Student: The target is a YCII-related domain-containing protein from Bacillaceae: MNKFVVFLKGKRNGKLDSSLLARHIEHLRQLNRAGQMVIAGPLKNNEQAMIILNCNGIDEAIRLVEKDPFIKEKYYITYDINELIVANEENNWLMDNSQTKGNLVH

The starting antibody Fv, numbered sequentially along each chain, is: VH: EVQLVQSGAEVKKPGESLKISCKGSGYTFTLYGIGWVRQMPGKGLEWMGIIFLDLDLIRYSPSFQGQVTISADKSISTAYLQWSSLKASDTAMYYCARLSGPGGSGGFDIWGQGTMVTVSS VL: DIQMTQSPSTLSASVGDRVTITCRASQSIGYNLAWYQQRPGKAPKLLIYKALMLLSGVPSRFSGSGSGTEFTLTISSLQPDDFATYYCQHFDTNTRMITFGQGTKVEIK

Backbone model:
């Protein structure tokens, strides 16, 4: 299972009705029940939202985003997605990761 | 059926004005961006600009900023591309295209048939 | 400004060949790349979005891969209808700017 950071972008402020909100919440509940969501929420700037997905690959992550009623019905007009390389105590905060080593200066 | 229908071919002289149209049907027109793409004879695709109607947002390619005007009339589901003074170098095929919905995000999934513009003396 | 450079510019192939077309971005664009097919005299047709997602109705012999700065369109077994020009395209989700690559013409050998 890999982690994918998603930013929902281009919020259409003033275009959210209660039916759309309810369908979005049910989408989030389904992701949570399936273990496919780490965390989600709107950003304080009222322009974007963020979700971190937990799934098997980038193609699955994109399909999950595109099922979101907020994306399907263009409450957000687009999204950006990238794979997160998790840093934690178990991998020593990525000290030996190839990307880190490739970017070190001497 | 989701489609974009463009206005017909134009034959113009240098210095004349021109406004070509792109009418959307079969979908909620204002939810999508409409981009304009130039293709000069025998050449590749060049993005000219895009309009996002619900955001009241227009973006132009730097190469076309100040050269053309992009606009729309939401009431008739129509986008426009406009020149105030045509040049012979404006001779090209012009496409409008819809920036995609959920599937195809970030790509142009529906294209108009194109409008051929010929500018010659 | 982000530049999109395709290679090769022209490619000769036979029906049944595996064809690979490359698109390189001047800086990282994540997965924000689309691929198009344009047959002579026709409007372009979207094949692939987000670098790897095949649009509904596009034959499975088409595939996309890559992220960041280097992207590949692959046709696993070239068919007669696949002789066309192919374009990559970037959409910047922050600036709403769009850039096309210069194109790759796939010709019959």
């Amino acid at each position: 299972m890999n982690k994918f950071v998603v930013f929902l972008k281009g919020k259409r402020n003033g275009k959210l009705d209660s039916s759309l909100l309810a369908r979005h919440i049910e989408h989030l509940r389904q992701l949570n029940r399936a273990g496919q969501m780490v965390i989600a929420g709107p950003l304080k700037n009222n322009e974007q939202a963020m979700i971190i997905l937990n799934c098997n690959g980038i193609d699955e992550a994109i399909r999950l985003v595109e099922k979101d009623p907020f994306i399907k019905e263009k409450y957000y007009i687009t999204y950006d997605i990238n794979e997160l390389i998790v840093a934690n105590e178990e991998n020593n905060w990525l000290m030996d990761n190839s990307q880190t080593k490739g970017n070190l200066v001497h | 059926e989701v489609q974009l229908v463009q206005s017909g071919a134009e034959v113009k002289k240098p210095g004349e004005s021109l406004k070509i149209s792109c009418k959307g049907s079969g979908y909620t027109f204002t939810l999508y961006g409409i981009g304009w793409v130039r293709q000069m004879p025998g050449k590749g695709l060049e993005w000219m600009g895009i309009i996002f109607l619900d955001l009241d947002l227009i973006r132009y390619s730097p190469s076309f900023q100040g050269q053309v005007t992009i606009s729309a009339d939401k009431s008739i589901s129509t986008a426009y591309l406009q020149w105030s003074s045509l040049k012979a170098s404006d001779t090209a095929m012009y496409y409008c295209a819809r920036l995609s919905g959920p599937g195809g995000s970030g790509g142009f999934d529906i294209w108009g048939q194109g409008t051929m513009v010929t500018v010659s003396s | 400004d982000i530049q999109m450079t395709q290679s090769p510019s022209t490619l000769s192939a036979s029906v049944g060949d595996r064809v690979t077309i490359t698109c390189r971005a001047s800086q990282s664009i994540g997965y924000n790349l689309a691929w198009y097919q344009q047959r002579p005299g026709k409007a372009p047709k979207l094949l692939i979005y987000k670098a790897l997602m095949l649009l509904s109705g596009v034959p499975s012999r088409f595939s996309g891969s890559g992220s960041g700065t280097e992207f590949t369109l692959t046709i696993s077994s070239l068919q007669p209808d696949d002789f066309a020009t192919y374009y990559c395209q970037h959409f910047d989700t922050n600036t709403r700017m769009i850039t096309f690559g210069q194109g790759t013409k796939v010709e019959i050998k």

Tutor: All structures and outcomes here come from a prediction model and may not reflect real binding.

Student: The first trial combines VH L55R, VH P102L and VL Y49R. The old residues contact the target's I77, K72 and E66, respectively. Is the grip weaker or stronger?

Tutor: Much weaker, by prediction. No reliable pose emerges, and no single mutation can be blamed.

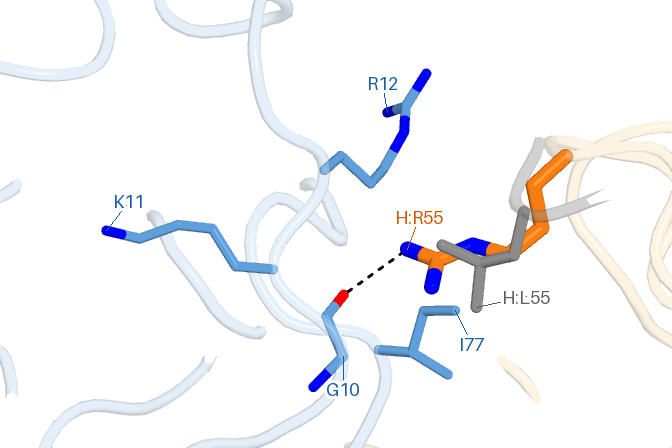
VH L55R near target G10, K11, R12 and I77, with the old side chain gray, the new one orange and the target blue. These views use one predicted model apiece and draw its polar contacts as dashes; a bond that most other predictions lack is treated as absent in the text.

Student: VL Y31, in CDR-L1, rests against target I58. What is the impact of Y31N?

Tutor: Predicted binding falls sharply, and the placement becomes uncertain. Small, polar asparagine may cover that hydrophobic helix residue poorly.

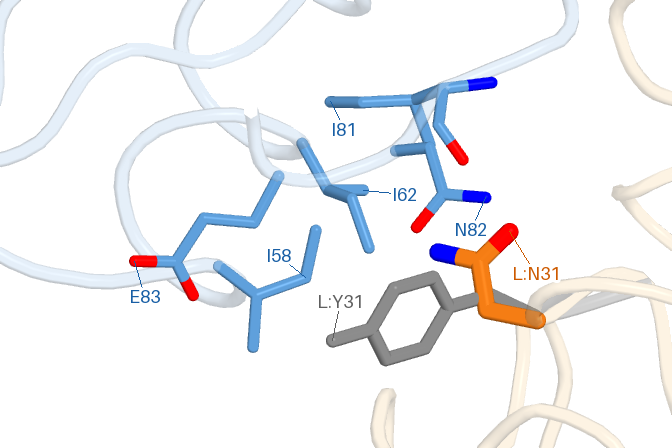
VL Y31N laid onto the baseline pose, near target I58, I62 and N82.

Student: VH L55 contacts target I77, VL G30 grazes N82, and VL Y49 hydrogen-bonds to E66. Would VH L55N with VL G30L and Y49P strengthen binding?

Tutor: No, the predicted grip is far weaker, with no dependable pose. Proline cannot make tyrosine's hydrogen bond, but the effects are inseparable.

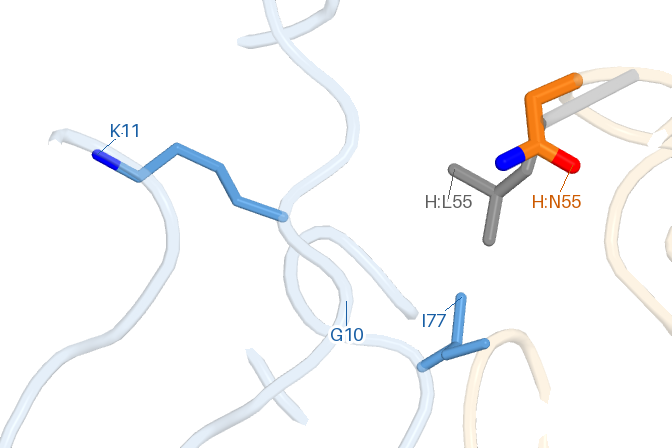
VH L55N laid onto the baseline pose, near target G10, K11 and I77.

Student: VH Y32, VH F52 and VL Y31 lie against target K74, I77 and I58. Would a variant with VH Y32R, VH F52M and VL Y31L beat the baseline?

Tutor: Probably not; it is predicted to fall far short and finds no settled position. Losing so many aromatic rings together may cost packing.

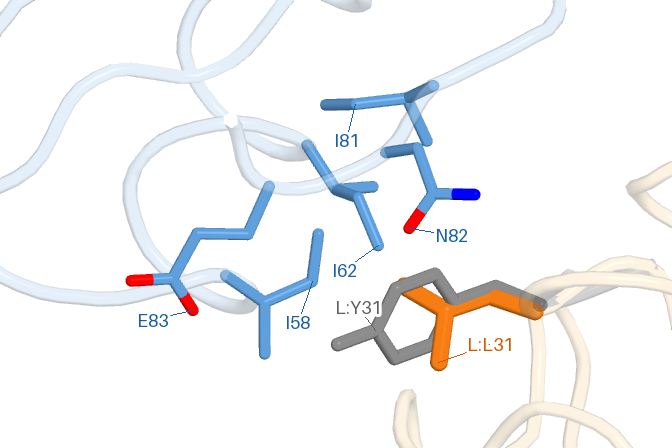
VL Y31L laid onto the baseline pose, near target I58, I62 and N82.

Student: And VL Y31F alone, keeping a ring at the I58 contact: gain, loss or neutral?

Tutor: A large predicted loss, again without a trustworthy pose. The hydroxyl seems to matter, though the starting contacts don't show why.

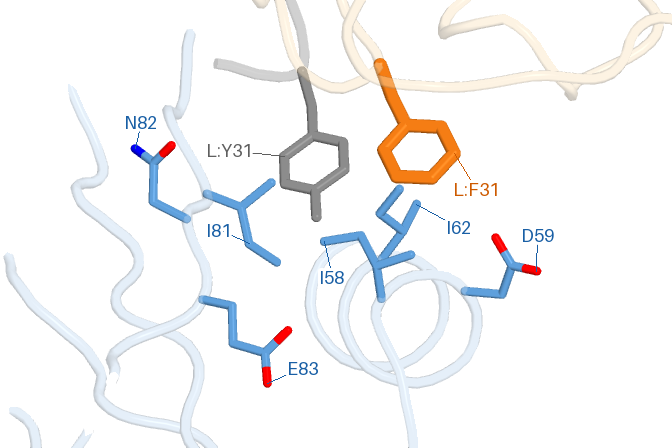
VL Y31F near target I58, D59, I62 and N82.

Student: Does VL Y31K, at that same I58 contact, weaken or strengthen the grip?

Tutor: It greatly weakens the modelled grip and leaves the pose unresolved. The position appears to need tyrosine's ring and hydroxyl together.

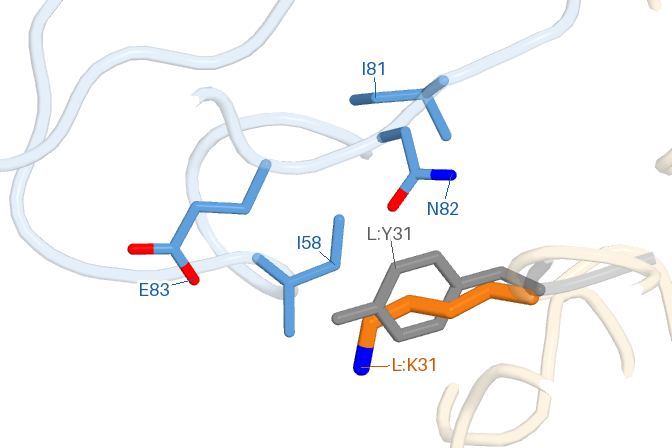
VL Y31K laid onto the baseline pose, near target I58, I81, N82 and E83.

Student: VH S100, in CDR-H3, only brushes target K74. What does S100G do?

Tutor: Predicted binding increases, making this the baseline. Glycine also just brushes K74, so contacts don't explain the gain. Its backbone freedom may help the loop settle.

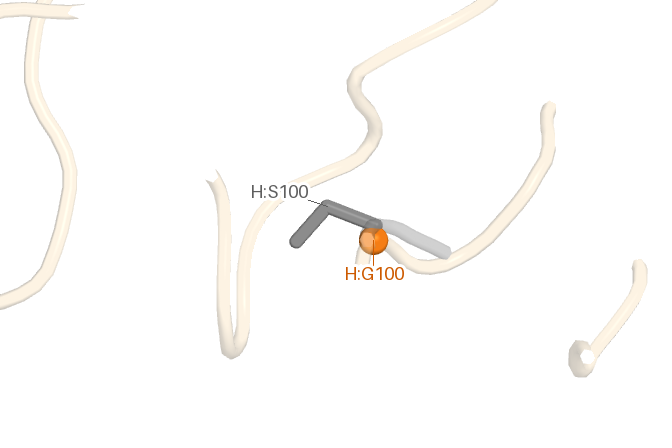
VH S100G, with no target residue close enough to draw.

Student: Next come VH G100E, VH G103K and VL T93Y. G100 grazes target K74, G103's backbone hydrogen-bonds to E66, and T93 hydrogen-bonds to K9 while contacting T78 and D80. Would these strengthen binding?

Tutor: No, predicted binding is far weaker. VH E100 has no stable contact, and VH K103 meets E66 without the hydrogen bond. VL Y93 covers K9, G10, I77 and T78 but loses its bond to K9. VH L31 leaves K74, and VH F52 and L55 leave I77. The added bulk may push the binder out of place.

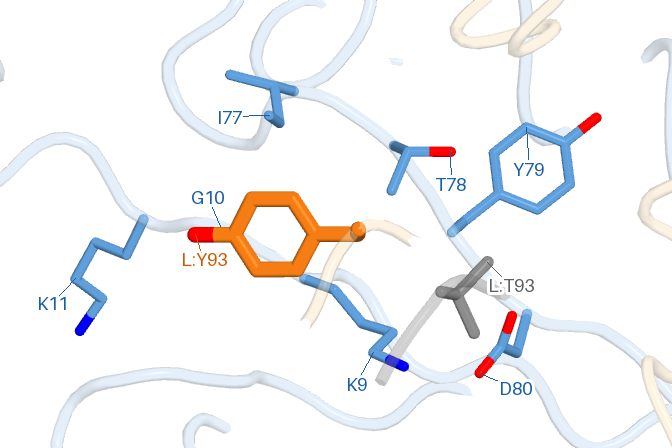
VL T93Y near target K9, G10, I77, T78 and D80.

Student: VH L31 contacts target R12 and K74, VH D54 forms a salt bridge with R12, and VL G30 skims N82. Would VH L31Y, VH D54S and VL G30N together beat the baseline?

Tutor: Most likely, yes; the prediction improves, and all are carried forward. VH Y31 adds contact with E73. VH S54 lies against R12 and makes a backbone-to-backbone hydrogen bond with N13. VH L55 and D56 also bond to N13, and L55 reaches G10, although VH S105 leaves Y79. VL N30 hydrogen-bonds to D80 and N82. These polar contacts plausibly outweigh the lost salt bridge, but no mutation earns the credit alone.

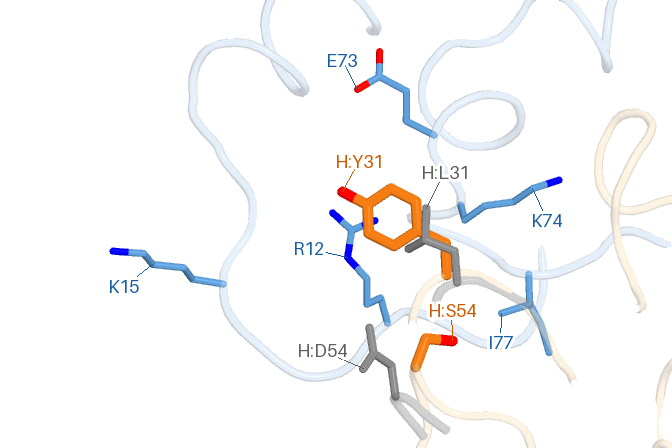
VH L31Y and D54S near target R12, E73, K74 and I77.

Student: Framework residue VL Y49 touches and hydrogen-bonds to target E66. How would you label Y49R alone?

Tutor: Neutral in the prediction, so the baseline stays. Arginine forms a salt bridge with E66, while VL M53 loses D59. It looks like an even trade.

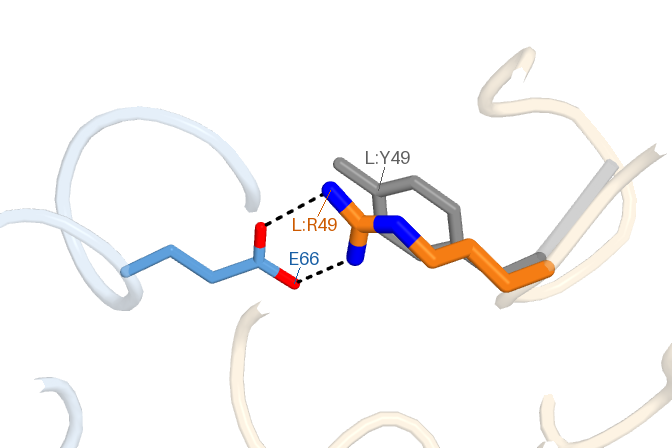
VL Y49R near target E66.

Student: VL F91, in CDR-L3, sits against target T78. Does F91E weaken or strengthen the grip?

Tutor: Neither; the predicted grip is essentially unchanged. Glutamate hardly reaches T78, suggesting the ring's contact contributes little.

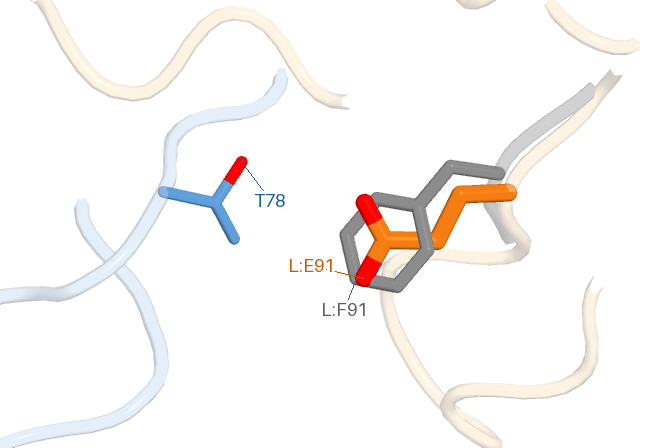
VL F91E near target T78.

Student: VH Y31 spans target R12, E73 and K74. What is the impact of Y31V?

Tutor: Predicted binding is about the same. Valine keeps only K74, and VH S54 loses its packing on R12. Broad coverage of these flexible, charged side chains seems dispensable.

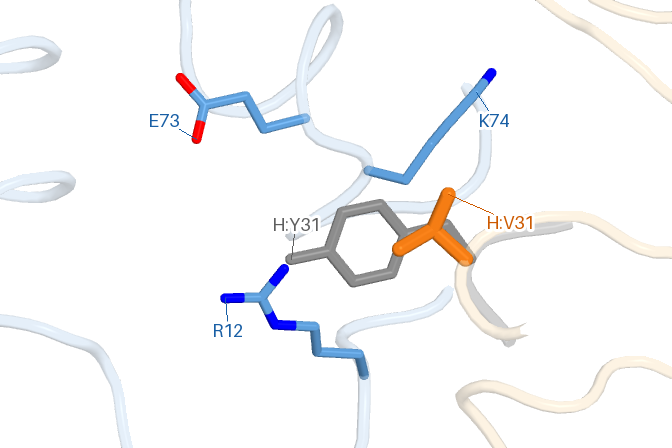
VH Y31V near target R12, E73 and K74.

Student: VL R96, in CDR-L3, lightly touches target G10 and I77. Would R96F strengthen binding?

Tutor: Yes, predicted binding improves, and this becomes the baseline. Phenylalanine only grazes G10 and T78, while VH L55 gains contact with K11. Removing a positive charge near the basic K9, K11 and R12 may help, though direct contacts explain little.

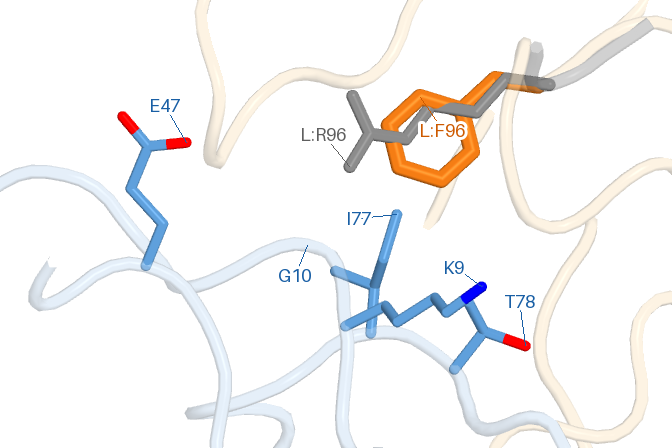
VL R96F near target K9, G10, I77 and T78.

Student: VH S54, in CDR-H2, contacts target R12 and shares a backbone hydrogen bond with N13. Would S54A beat the baseline?

Tutor: Probably not; they are predicted to be even. Alanine preserves both interactions, presumably because neither needs the hydroxyl.

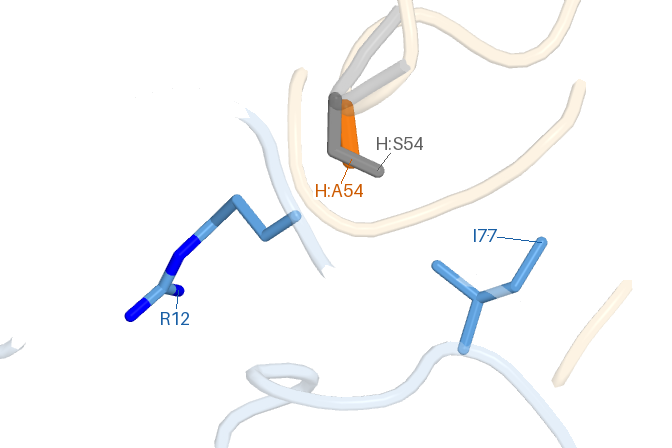
VH S54A near target R12 and I77.

Student: VL N94 hydrogen-bonds to target K9. Is N94Y a gain, a loss or neutral?

Tutor: Neutral, as modelled. Tyrosine merely skims K9 and D80, and VL K50 loses contact with I62. The bond seems expendable, perhaps because VL T93 also serves K9.

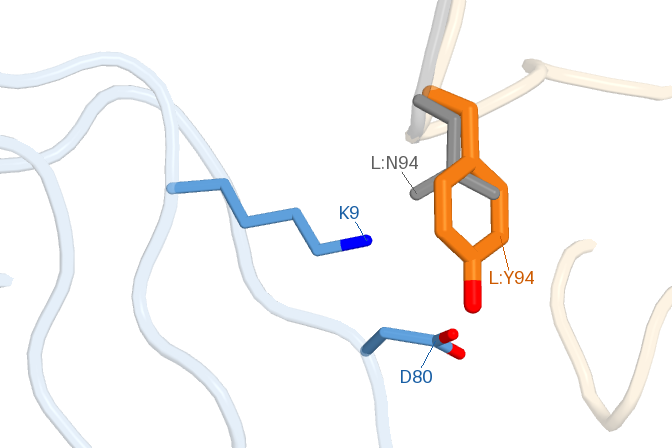
VL N94Y near target K9 and D80.

Student: VH L55 now lies against target G10 and K11, its backbone bonded to N13. Does L55R alone weaken or strengthen the grip?

Tutor: Neither, by prediction. Arginine keeps those contacts, reaches I77 and hydrogen-bonds to K11's backbone, while VL T93 loses packing on K9. Its long chain probably substitutes for leucine. Like VL Y49R, it is tolerated here, which casts suspicion on VH P102L in the first trial, although the baseline has changed since.

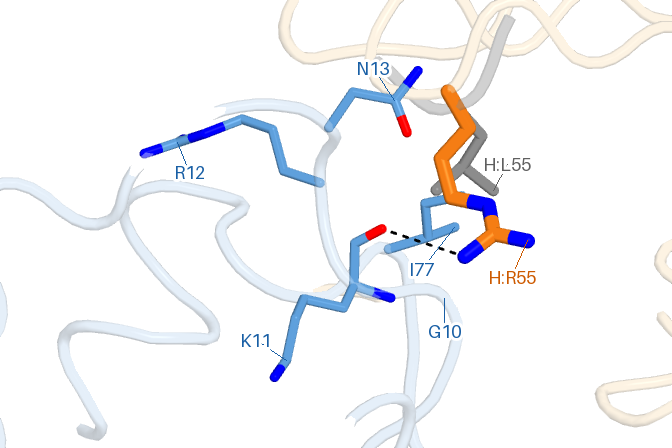
VH L55R near target G10, K11, R12, N13 and I77.

Student: What does VL Y49F do, given tyrosine's packing and hydrogen bond with target E66?

Tutor: Predicted binding holds roughly steady. The ring still meets E66 without the bond, and VL M53 gains R63. With arginine also tolerated, a sizeable side chain may be enough here.

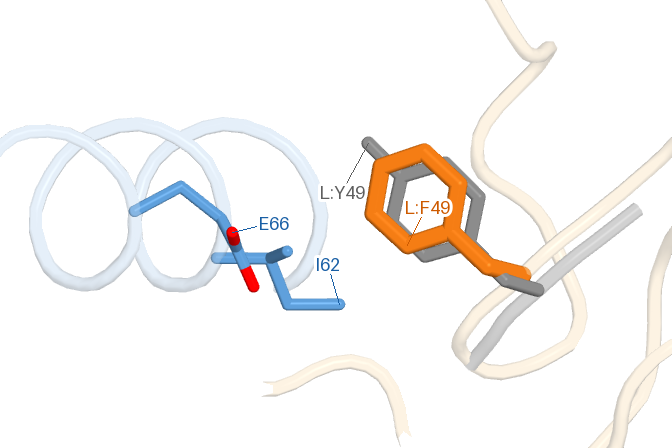
VL Y49F near target I62 and E66.

Student: Which design is best overall?

Tutor: The one carrying VH L31Y, D54S and S100G with VL G30N and R96F. It has a confidently modelled interface and is predicted to bind far better than the start: VH: EVQLVQSGAEVKKPGESLKISCKGSGYTFTYYGIGWVRQMPGKGLEWMGIIFLSLDLIRYSPSFQGQVTISADKSISTAYLQWSSLKASDTAMYYCARLGGPGGSGGFDIWGQGTMVTVSS VL: DIQMTQSPSTLSASVGDRVTITCRASQSINYNLAWYQQRPGKAPKLLIYKALMLLSGVPSRFSGSGSGTEFTLTISSLQPDDFATYYCQHFDTNTFMITFGQGTKVEIK

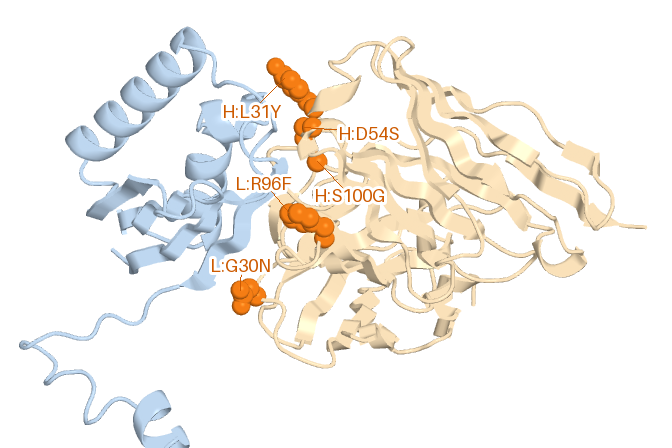
The final complex, with the target pale blue, the binder pale orange and side chains that differ from the start as orange spheres.

Student: What does this target want from a binder?

Tutor: The predictions favor tyrosine at VL 31 against the target's I58, with VL K50, L52 and M53 covering the neighboring helix surface. Along the target's strand, they favor hydrogen-bonding side chains: VL N30 for D80 and N82, VL N32 for D80, and VL T93 for K9.

In the best model, a small residue at VH 54 accompanies backbone bonds to target N13, while VH Y32 and F52 cover K74 and I77. Glycine is favored at VH 100, and phenylalanine over arginine at VL 96. VH 31 and 55 and VL 49, 91 and 94 tolerate the replacements tried singly, without predicted gain.

Avoid replacing VL Y31, even with phenylalanine. Be wary of adding bulk at VH 100, VH 103 and VL 93, or of replacing VH P102, although that evidence comes only from combined mutations.